Designing a minibinder against a DUF6318 protein

The target is a DUF6318 domain-containing protein from Oryzihumus leptocrescens.

Target sequence: MPAAARAHTPAGAEAFARYFFAQFNASLQQAKPDLLGGLASDACKSCQAFIDTAVEYRTNGQHYSGEPFTVATVGAIDQQGNDETRVLVSGVQHPGAVVDASGKIVQQTKYQKGQFSVHLKWINGAWVAEELKVVK

Starting minibinder, 76 residues: MSSPPHDLLQLVFFAGNATPSQRREILRALDNGDYDELRRIYFEVQGGDEEDFEEFLEDVKEYKESFEEFLEYLQR

Predicted structure:
Amino acid sequence: MPAAARAHTPAGAEAFARYFFAQFNASLQQAKPDLLGGLASDACKSCQAFIDTAVEYRTNGQHYSGEPFTVATVGAIDQQGNDETRVLVSGVQHPGAVVDASGKIVQQTKYQKGQFSVHLKWINGAWVAEELKVVK
Amino acid sequence: MSSPPHDLLQLVFFAGNATPSQRREILRALDNGDYDELRRIYFEVQGGDEEDFEEFLEDVKEYKESFEEFLEYLQR
């Protein structure tokens, strides 16, 4: 994790949100749930579902071909003291494919622009993702 | 499917933000074709305006079976 993402500041929350989506991508690209595990609380059910997706990829010898989501901008938009921050993340969900160990395509994905609100809490000296929400 | 499809991110995040009770209500609404009830739950979970709900509903209709499977997955 970059040193910037460890800062207990709005800028640190922004850096953590970028790092979160980088680890989201890497976990699916490499079929390594541990890259995303520990960045999200158990309350983030969509985060848990993507951790479980990476587990399923690992079990089945599958992975995502290409970059699932490219971050364009981040910006802290709402703060409750120093320990809770919402970060607006915008980017692009690229067309791509889930492939098996033989390189066979088992799932296709579509192009989509996306904006997300990432609710972050500062817990035990680190940012943790509590909720992901699509915004328009 | 046992995991969320990547191309349903809007539905995945919505379903994950709903409470277990709301997910049961969503499943009932979908089973009954009760889009007025789905609209009520959408605003409780997500907020937004009617245009946002209309876009959500288009995604639900397009991916209905996958969305229902994911809702049931979360209830386990």

The target's site combines helical residues, including S46, A49 and F50, with strand residues such as Q93, F116 and L132 through V134. All structures and binding outcomes here are computed predictions, not measurements. Each trial makes one or more swaps in the best binder so far, called the parent sequence, and is judged against it.

Problem 1. Do Q to F at position 10 and G to E at position 16 make a stronger binder?

Solution. No, predicted binding is weaker. Both swaps add bulk to the binder's first helix, but neither design docks reliably, so contacts cannot explain the loss.

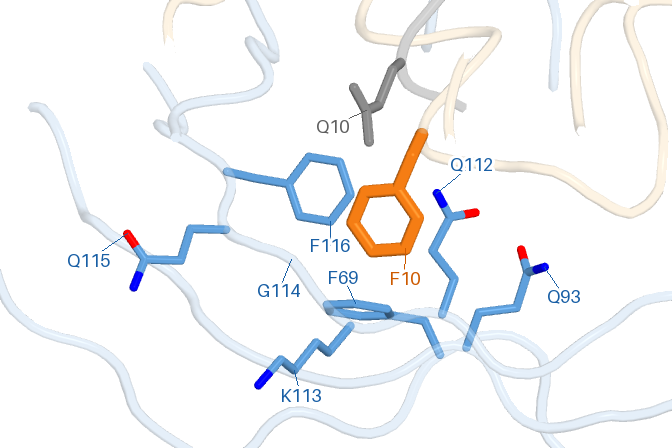
Q to F at position 10 near target Q93, K113 and F116, with the old side chain gray, the new one orange and target residues blue. Dashes in these pictures mark polar contacts in a single prediction; the description keeps to bonds found in a majority of the models.

Problem 2. Should I prioritize E to G at position 62?

Solution. There is no particular reason to; predicted binding is about unchanged. The fourth helix loses a charge, the binder's placement remains uncertain, and the parent sequence stays.

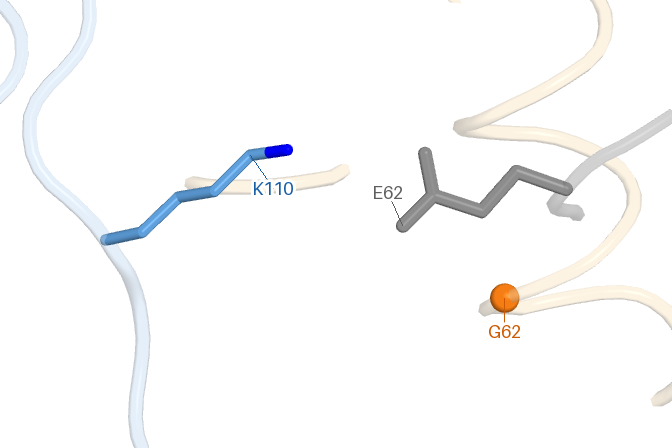
E to G at position 62, with target K110.

Problem 3. Is G to L at position 16 favourable or unfavourable for binding?

Solution. Unfavourable, by prediction. Leucine may need more room than this first-helix position offers, though there is no dependable pose to check.

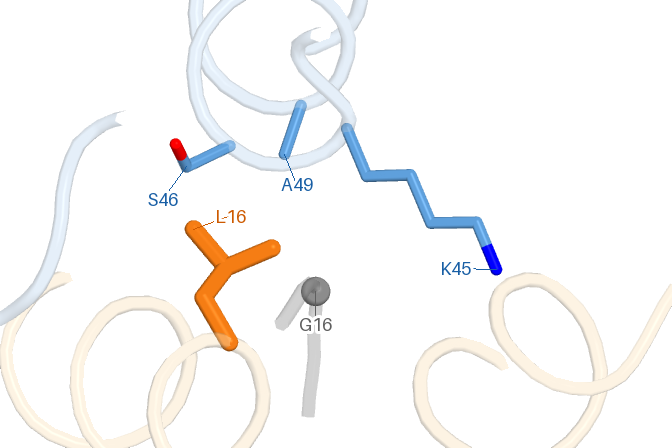
G to L at position 16, with target K45, S46 and A49.

Problem 4. Does L to V at position 9 make a stronger binder?

Solution. No, it is modelled as weaker. Valine is shorter and suits helices less well, which may matter in the first helix, but its contacts are unresolved.

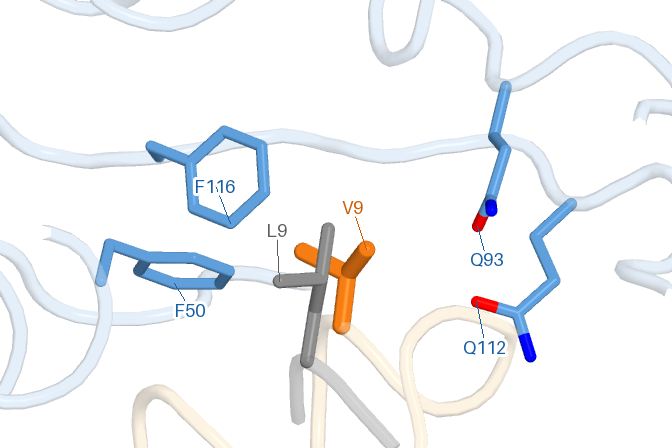
L to V at position 9, with target F50, Q93 and F116.

Problem 5. Should I prioritize F to I at position 13?

Solution. Yes, predicted binding rises. The binder now docks in a defined way, with I13 on its first helix resting against target S46, F50, F116, L132, K133 and V134. Isoleucine may fit this partly hydrophobic patch better than a bulky ring. This variant becomes the parent sequence.

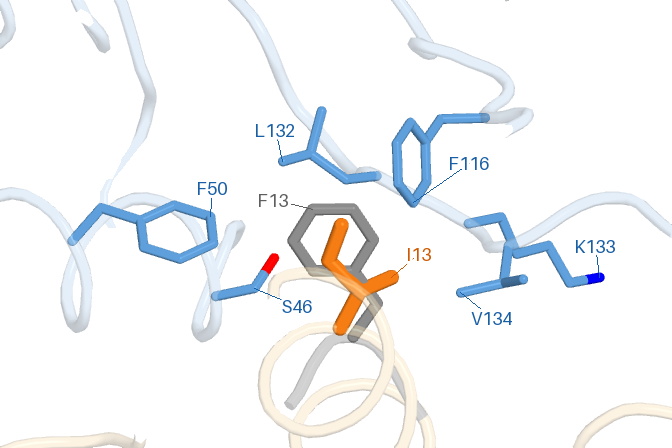
F to I at position 13, with target F50, F116 and V134.

Problem 6. Are M to N at position 1 and I to D at position 13 together favourable or unfavourable?

Solution. Favourable in the prediction, and both carry forward. Binder M1 only grazes target E56, and N1 finds no lasting partner. Binder D13 gives up target F116 and L132 but hydrogen-bonds to S46 and the V134 backbone. Elsewhere, the backbone of binder V45 gains a bond to target K133, while binder D7 loses one to target Q107. This trial alone cannot credit either swap.

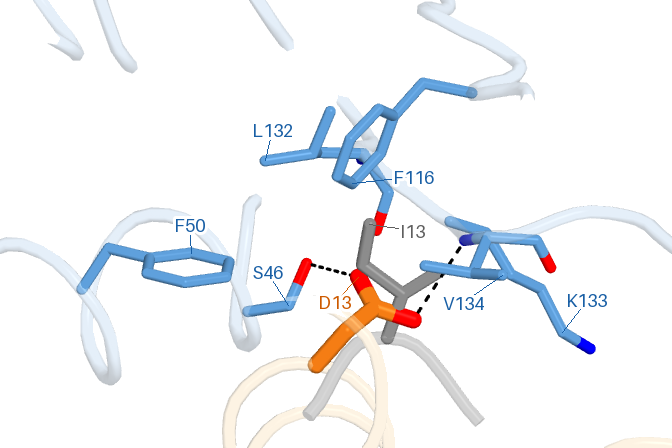
I to D at position 13, with target S46, F50 and V134.

Problem 7. Do D to I at position 13 and Q to E at position 46 make a stronger binder?

Solution. No, predicted binding is far weaker. Isoleucine cannot make aspartate's hydrogen bonds to target S46 and V134. In the third helix, binder Q46 also bonds to the target's V134 backbone, whereas E46 merely brushes that residue. Either loss could contribute.

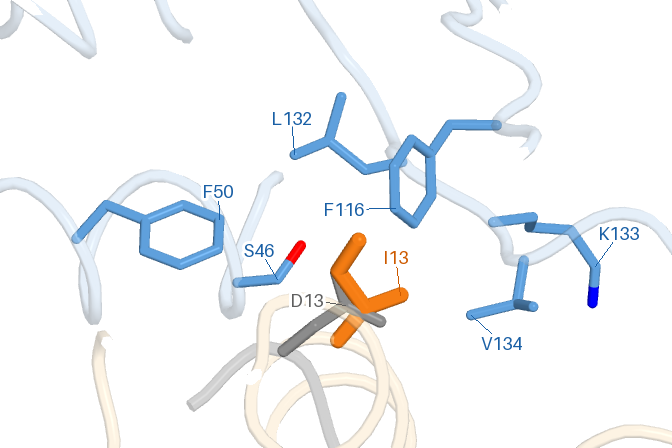
D to I at position 13, with target S46, K133 and V134.

Problem 8. Should I prioritize D to I at position 13 on its own?

Solution. No, deprioritize it; modelled binding falls. Binder I13 reaches target F116 and L132, but this apparently does not repay the lost hydrogen bonds. The result isolates a benefit of D13 and suggests that binder E46 deepens the previous trial's loss.

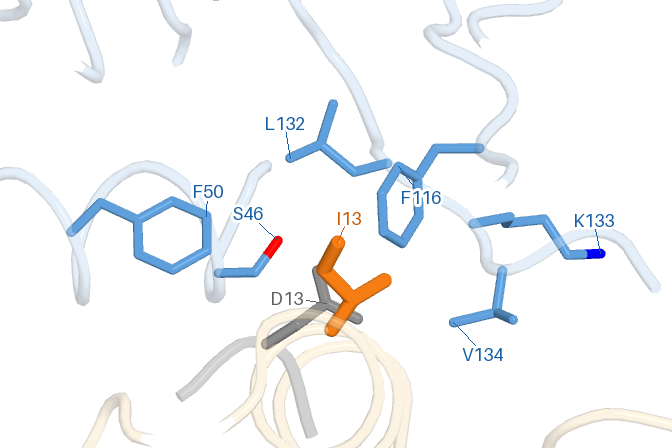
D to I at position 13, with target S46, F116 and L132.

Problem 9. Are Q to E at position 46 and D to A at position 59 together favourable or unfavourable?

Solution. Strongly unfavourable, as computed, and the binder no longer docks reliably. In the parent sequence, Q46 bonds to the target's V134 backbone and D59, in the fourth helix, grazes target Q112. Glutamate lacks glutamine's hydrogen-bond donor, which may matter, but the two effects cannot be separated here.

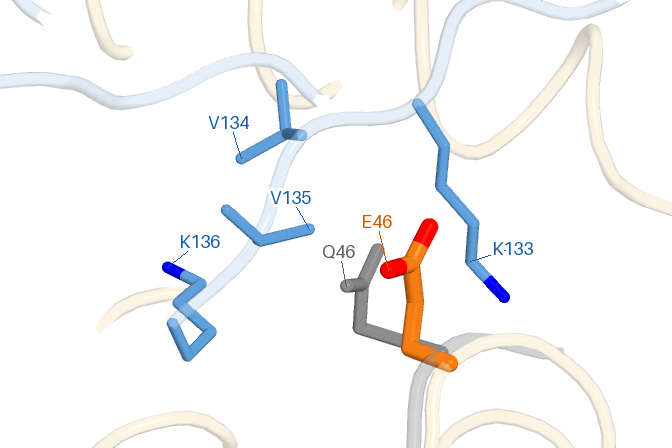
Q to E at position 46, laid onto the earlier design's pose, with target K133, V134 and K136.

Problem 10. Do L to R at position 8 and V to D at position 12 make a stronger binder?

Solution. No, expected binding is far weaker, with no trustworthy pose. In the parent sequence, loop residue L8 skims target Q93 and first-helix V12 lies against target A49 and F50. A charge on that nonpolar surface is plausibly costly, although the arginine may also hurt.

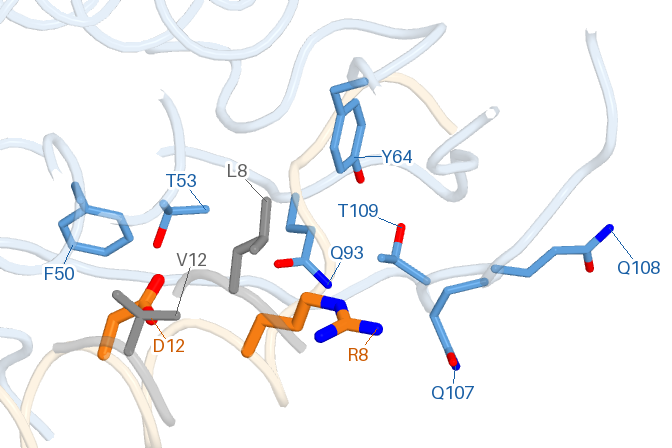
V to D at position 12 and L to R at position 8, laid onto the earlier design's pose, with target F50, T53 and Q93.

Problem 11. Should I prioritize D to A at position 59 on its own?

Solution. No, predicted binding falls sharply. The faint contact with target Q112 disappears, the binder moves, and its Y63 leaves target Q107. So light an original contact does not readily explain so large a loss.

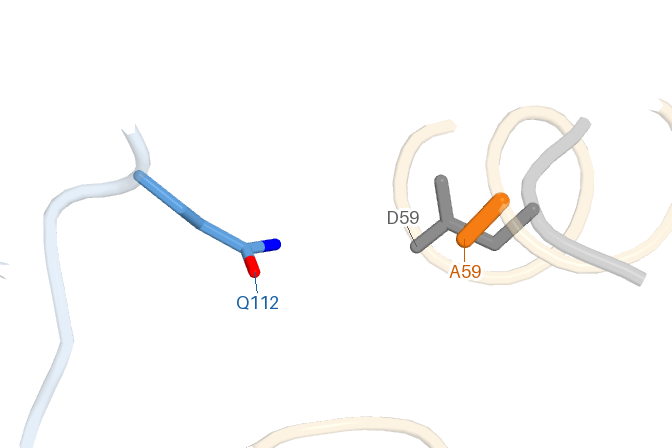
D to A at position 59, with target Q112.

Problem 12. Are S to N at position 2 and P to V at position 4 together favourable or unfavourable?

Solution. Neither; the prediction looks neutral, so the parent sequence stays. In the binder's opening loop, S2 brushes target E56 and N60, and P4 leans on target E56. Neither replacement holds a consistent contact.

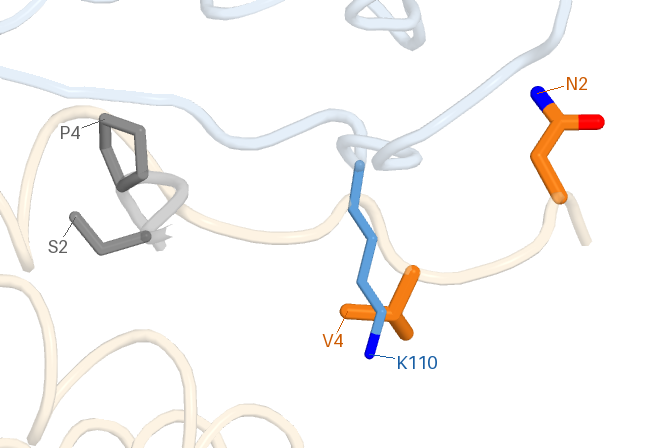
P to V at position 4 and S to N at position 2, with the old binder laid onto the new pose and target K110 drawn.

Problem 13. Does S to N at position 2 alone make a stronger binder?

Solution. Yes, it is predicted to be stronger and becomes the parent sequence. Binder N2 has no stable target partner, so the effect may be indirect: at target Q107, binder D7 gains a hydrogen bond as binder Y63 loses contact. Replacing proline probably cancels this benefit in the previous trial.

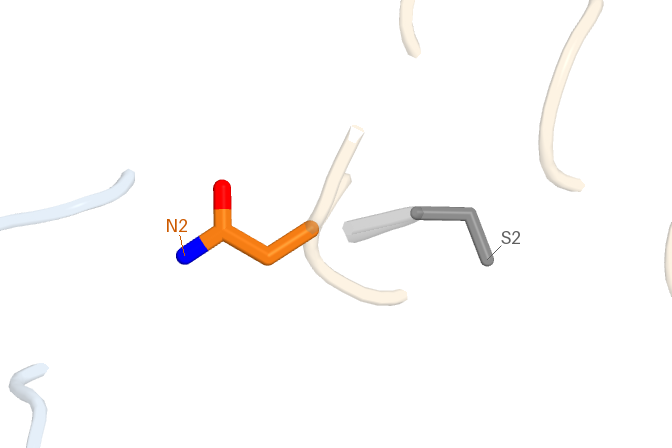
S to N at position 2, with the old binder laid onto the new pose and no target residue close enough to draw.

Problem 14. Should I prioritize L to I at position 9?

Solution. No, computed binding falls steeply. Binder L9 nestles among target F24, F50, P68, F69 and Q93. Isoleucine keeps most of these but trades F69 for F116, and binder D7 loses its bond to target Q107. Like valine, isoleucine branches next to the backbone, a shape that seems to suit this position poorly.

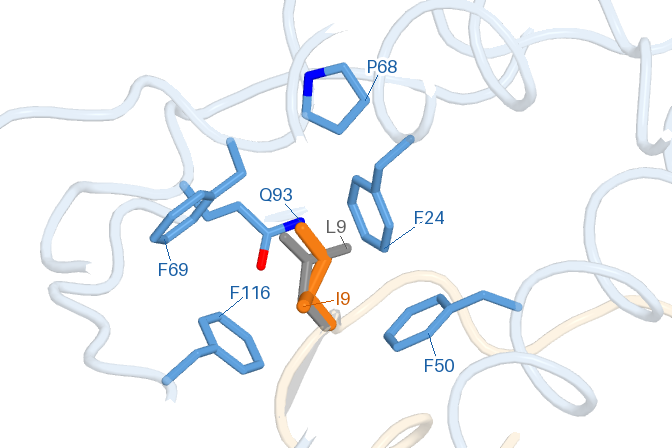
L to I at position 9, with target F24, F50, F69 and F116.

Problem 15. Is G to A at position 16 favourable or unfavourable?

Solution. Strongly unfavourable in the model. Glycine lightly meets target K45, S46 and A49, while alanine presses against K45 and S46. Despite new contacts elsewhere, binder V12 leaves target A49 and binder D7 loses its bond to target Y57. Together with the leucine result, this suggests little room for a side chain.

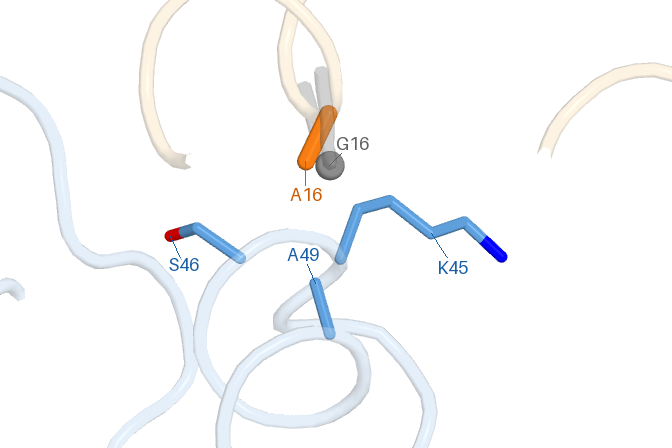
G to A at position 16, with target K45, S46 and A49.

Problem 16. Does D to I at position 13 strengthen binding now that the parent sequence carries N2?

Solution. No, predicted binding is far weaker. The hydrogen bonds to target S46 and V134 vanish again, the binder repositions, and its D7 loses interactions with target Y57, V98 and Q107. Aspartate appears to help hold the binder in register.

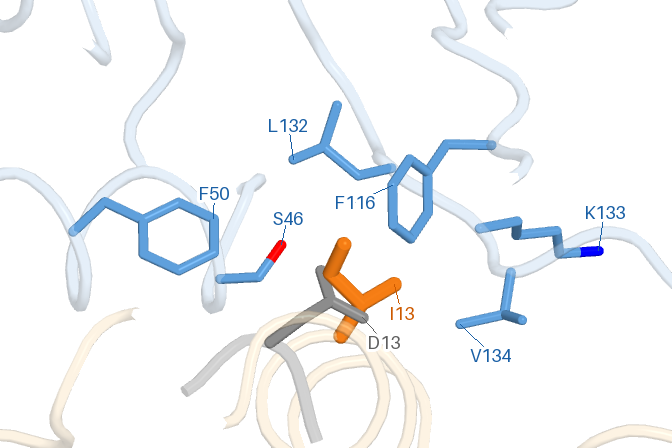
D to I at position 13, with target S46, F50 and V134.

Problem 17. Should I prioritize Q to L at position 46?

Solution. No, expected binding drops greatly. Leucine touches target K133 but cannot reproduce glutamine's bond to the target's V134 backbone. Binder L9 and D13 also lose some packing. Since glutamate fares poorly in both paired trials, the amide seems important.

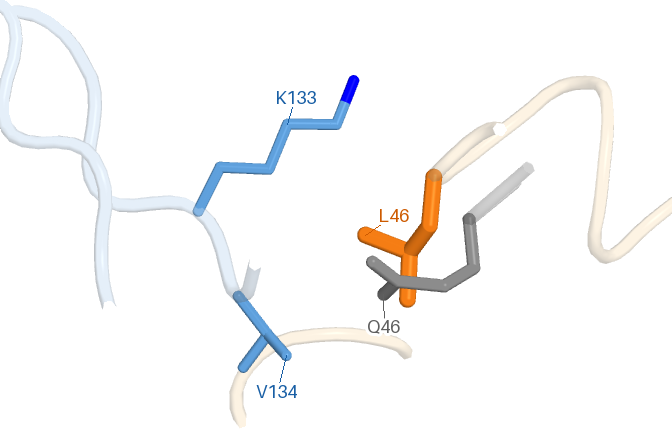
Q to L at position 46, with target K133 and V134.

The best design comes from trial 13 and carries M to N at position 1, S to N at position 2 and F to D at position 13. It has a confidently modelled interface and is predicted to bind far better than the start.

Final sequence: NNSPPHDLLQLVDFAGNATPSQRREILRALDNGDYDELRRIYFEVQGGDEEDFEEFLEDVKEYKESFEEFLEYLQR

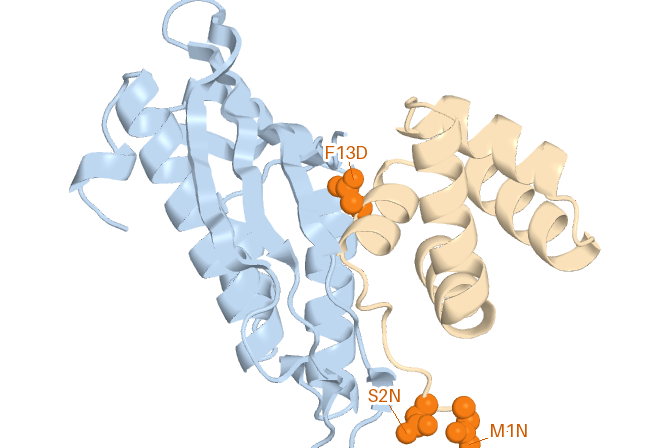
The final complex, with the target pale blue, the binder pale orange and side chains that differ from the start as orange spheres.

The predictions favor a binder with leucine at position 9 among the target's aromatic rings, aspartate at 13 bonding to target S46 and the V134 backbone, glutamine at 46 bonding to that same backbone, and glycine at 16. They also favor asparagine at 2, apparently indirectly, and aspartate at 59, which in the final model forms a salt bridge with target K110 and a hydrogen bond with target Q112. Binder D7 supplies further hydrogen bonds, V12 adds nonpolar contact, and E55 and E62 pair with target lysines, though no trial isolates a benefit from these and E62 is dispensable in the starting design. The predictions argue against valine or isoleucine at 9, hydrophobic residues in place of binder D13 or Q46, added bulk at 16, and alanine at 59.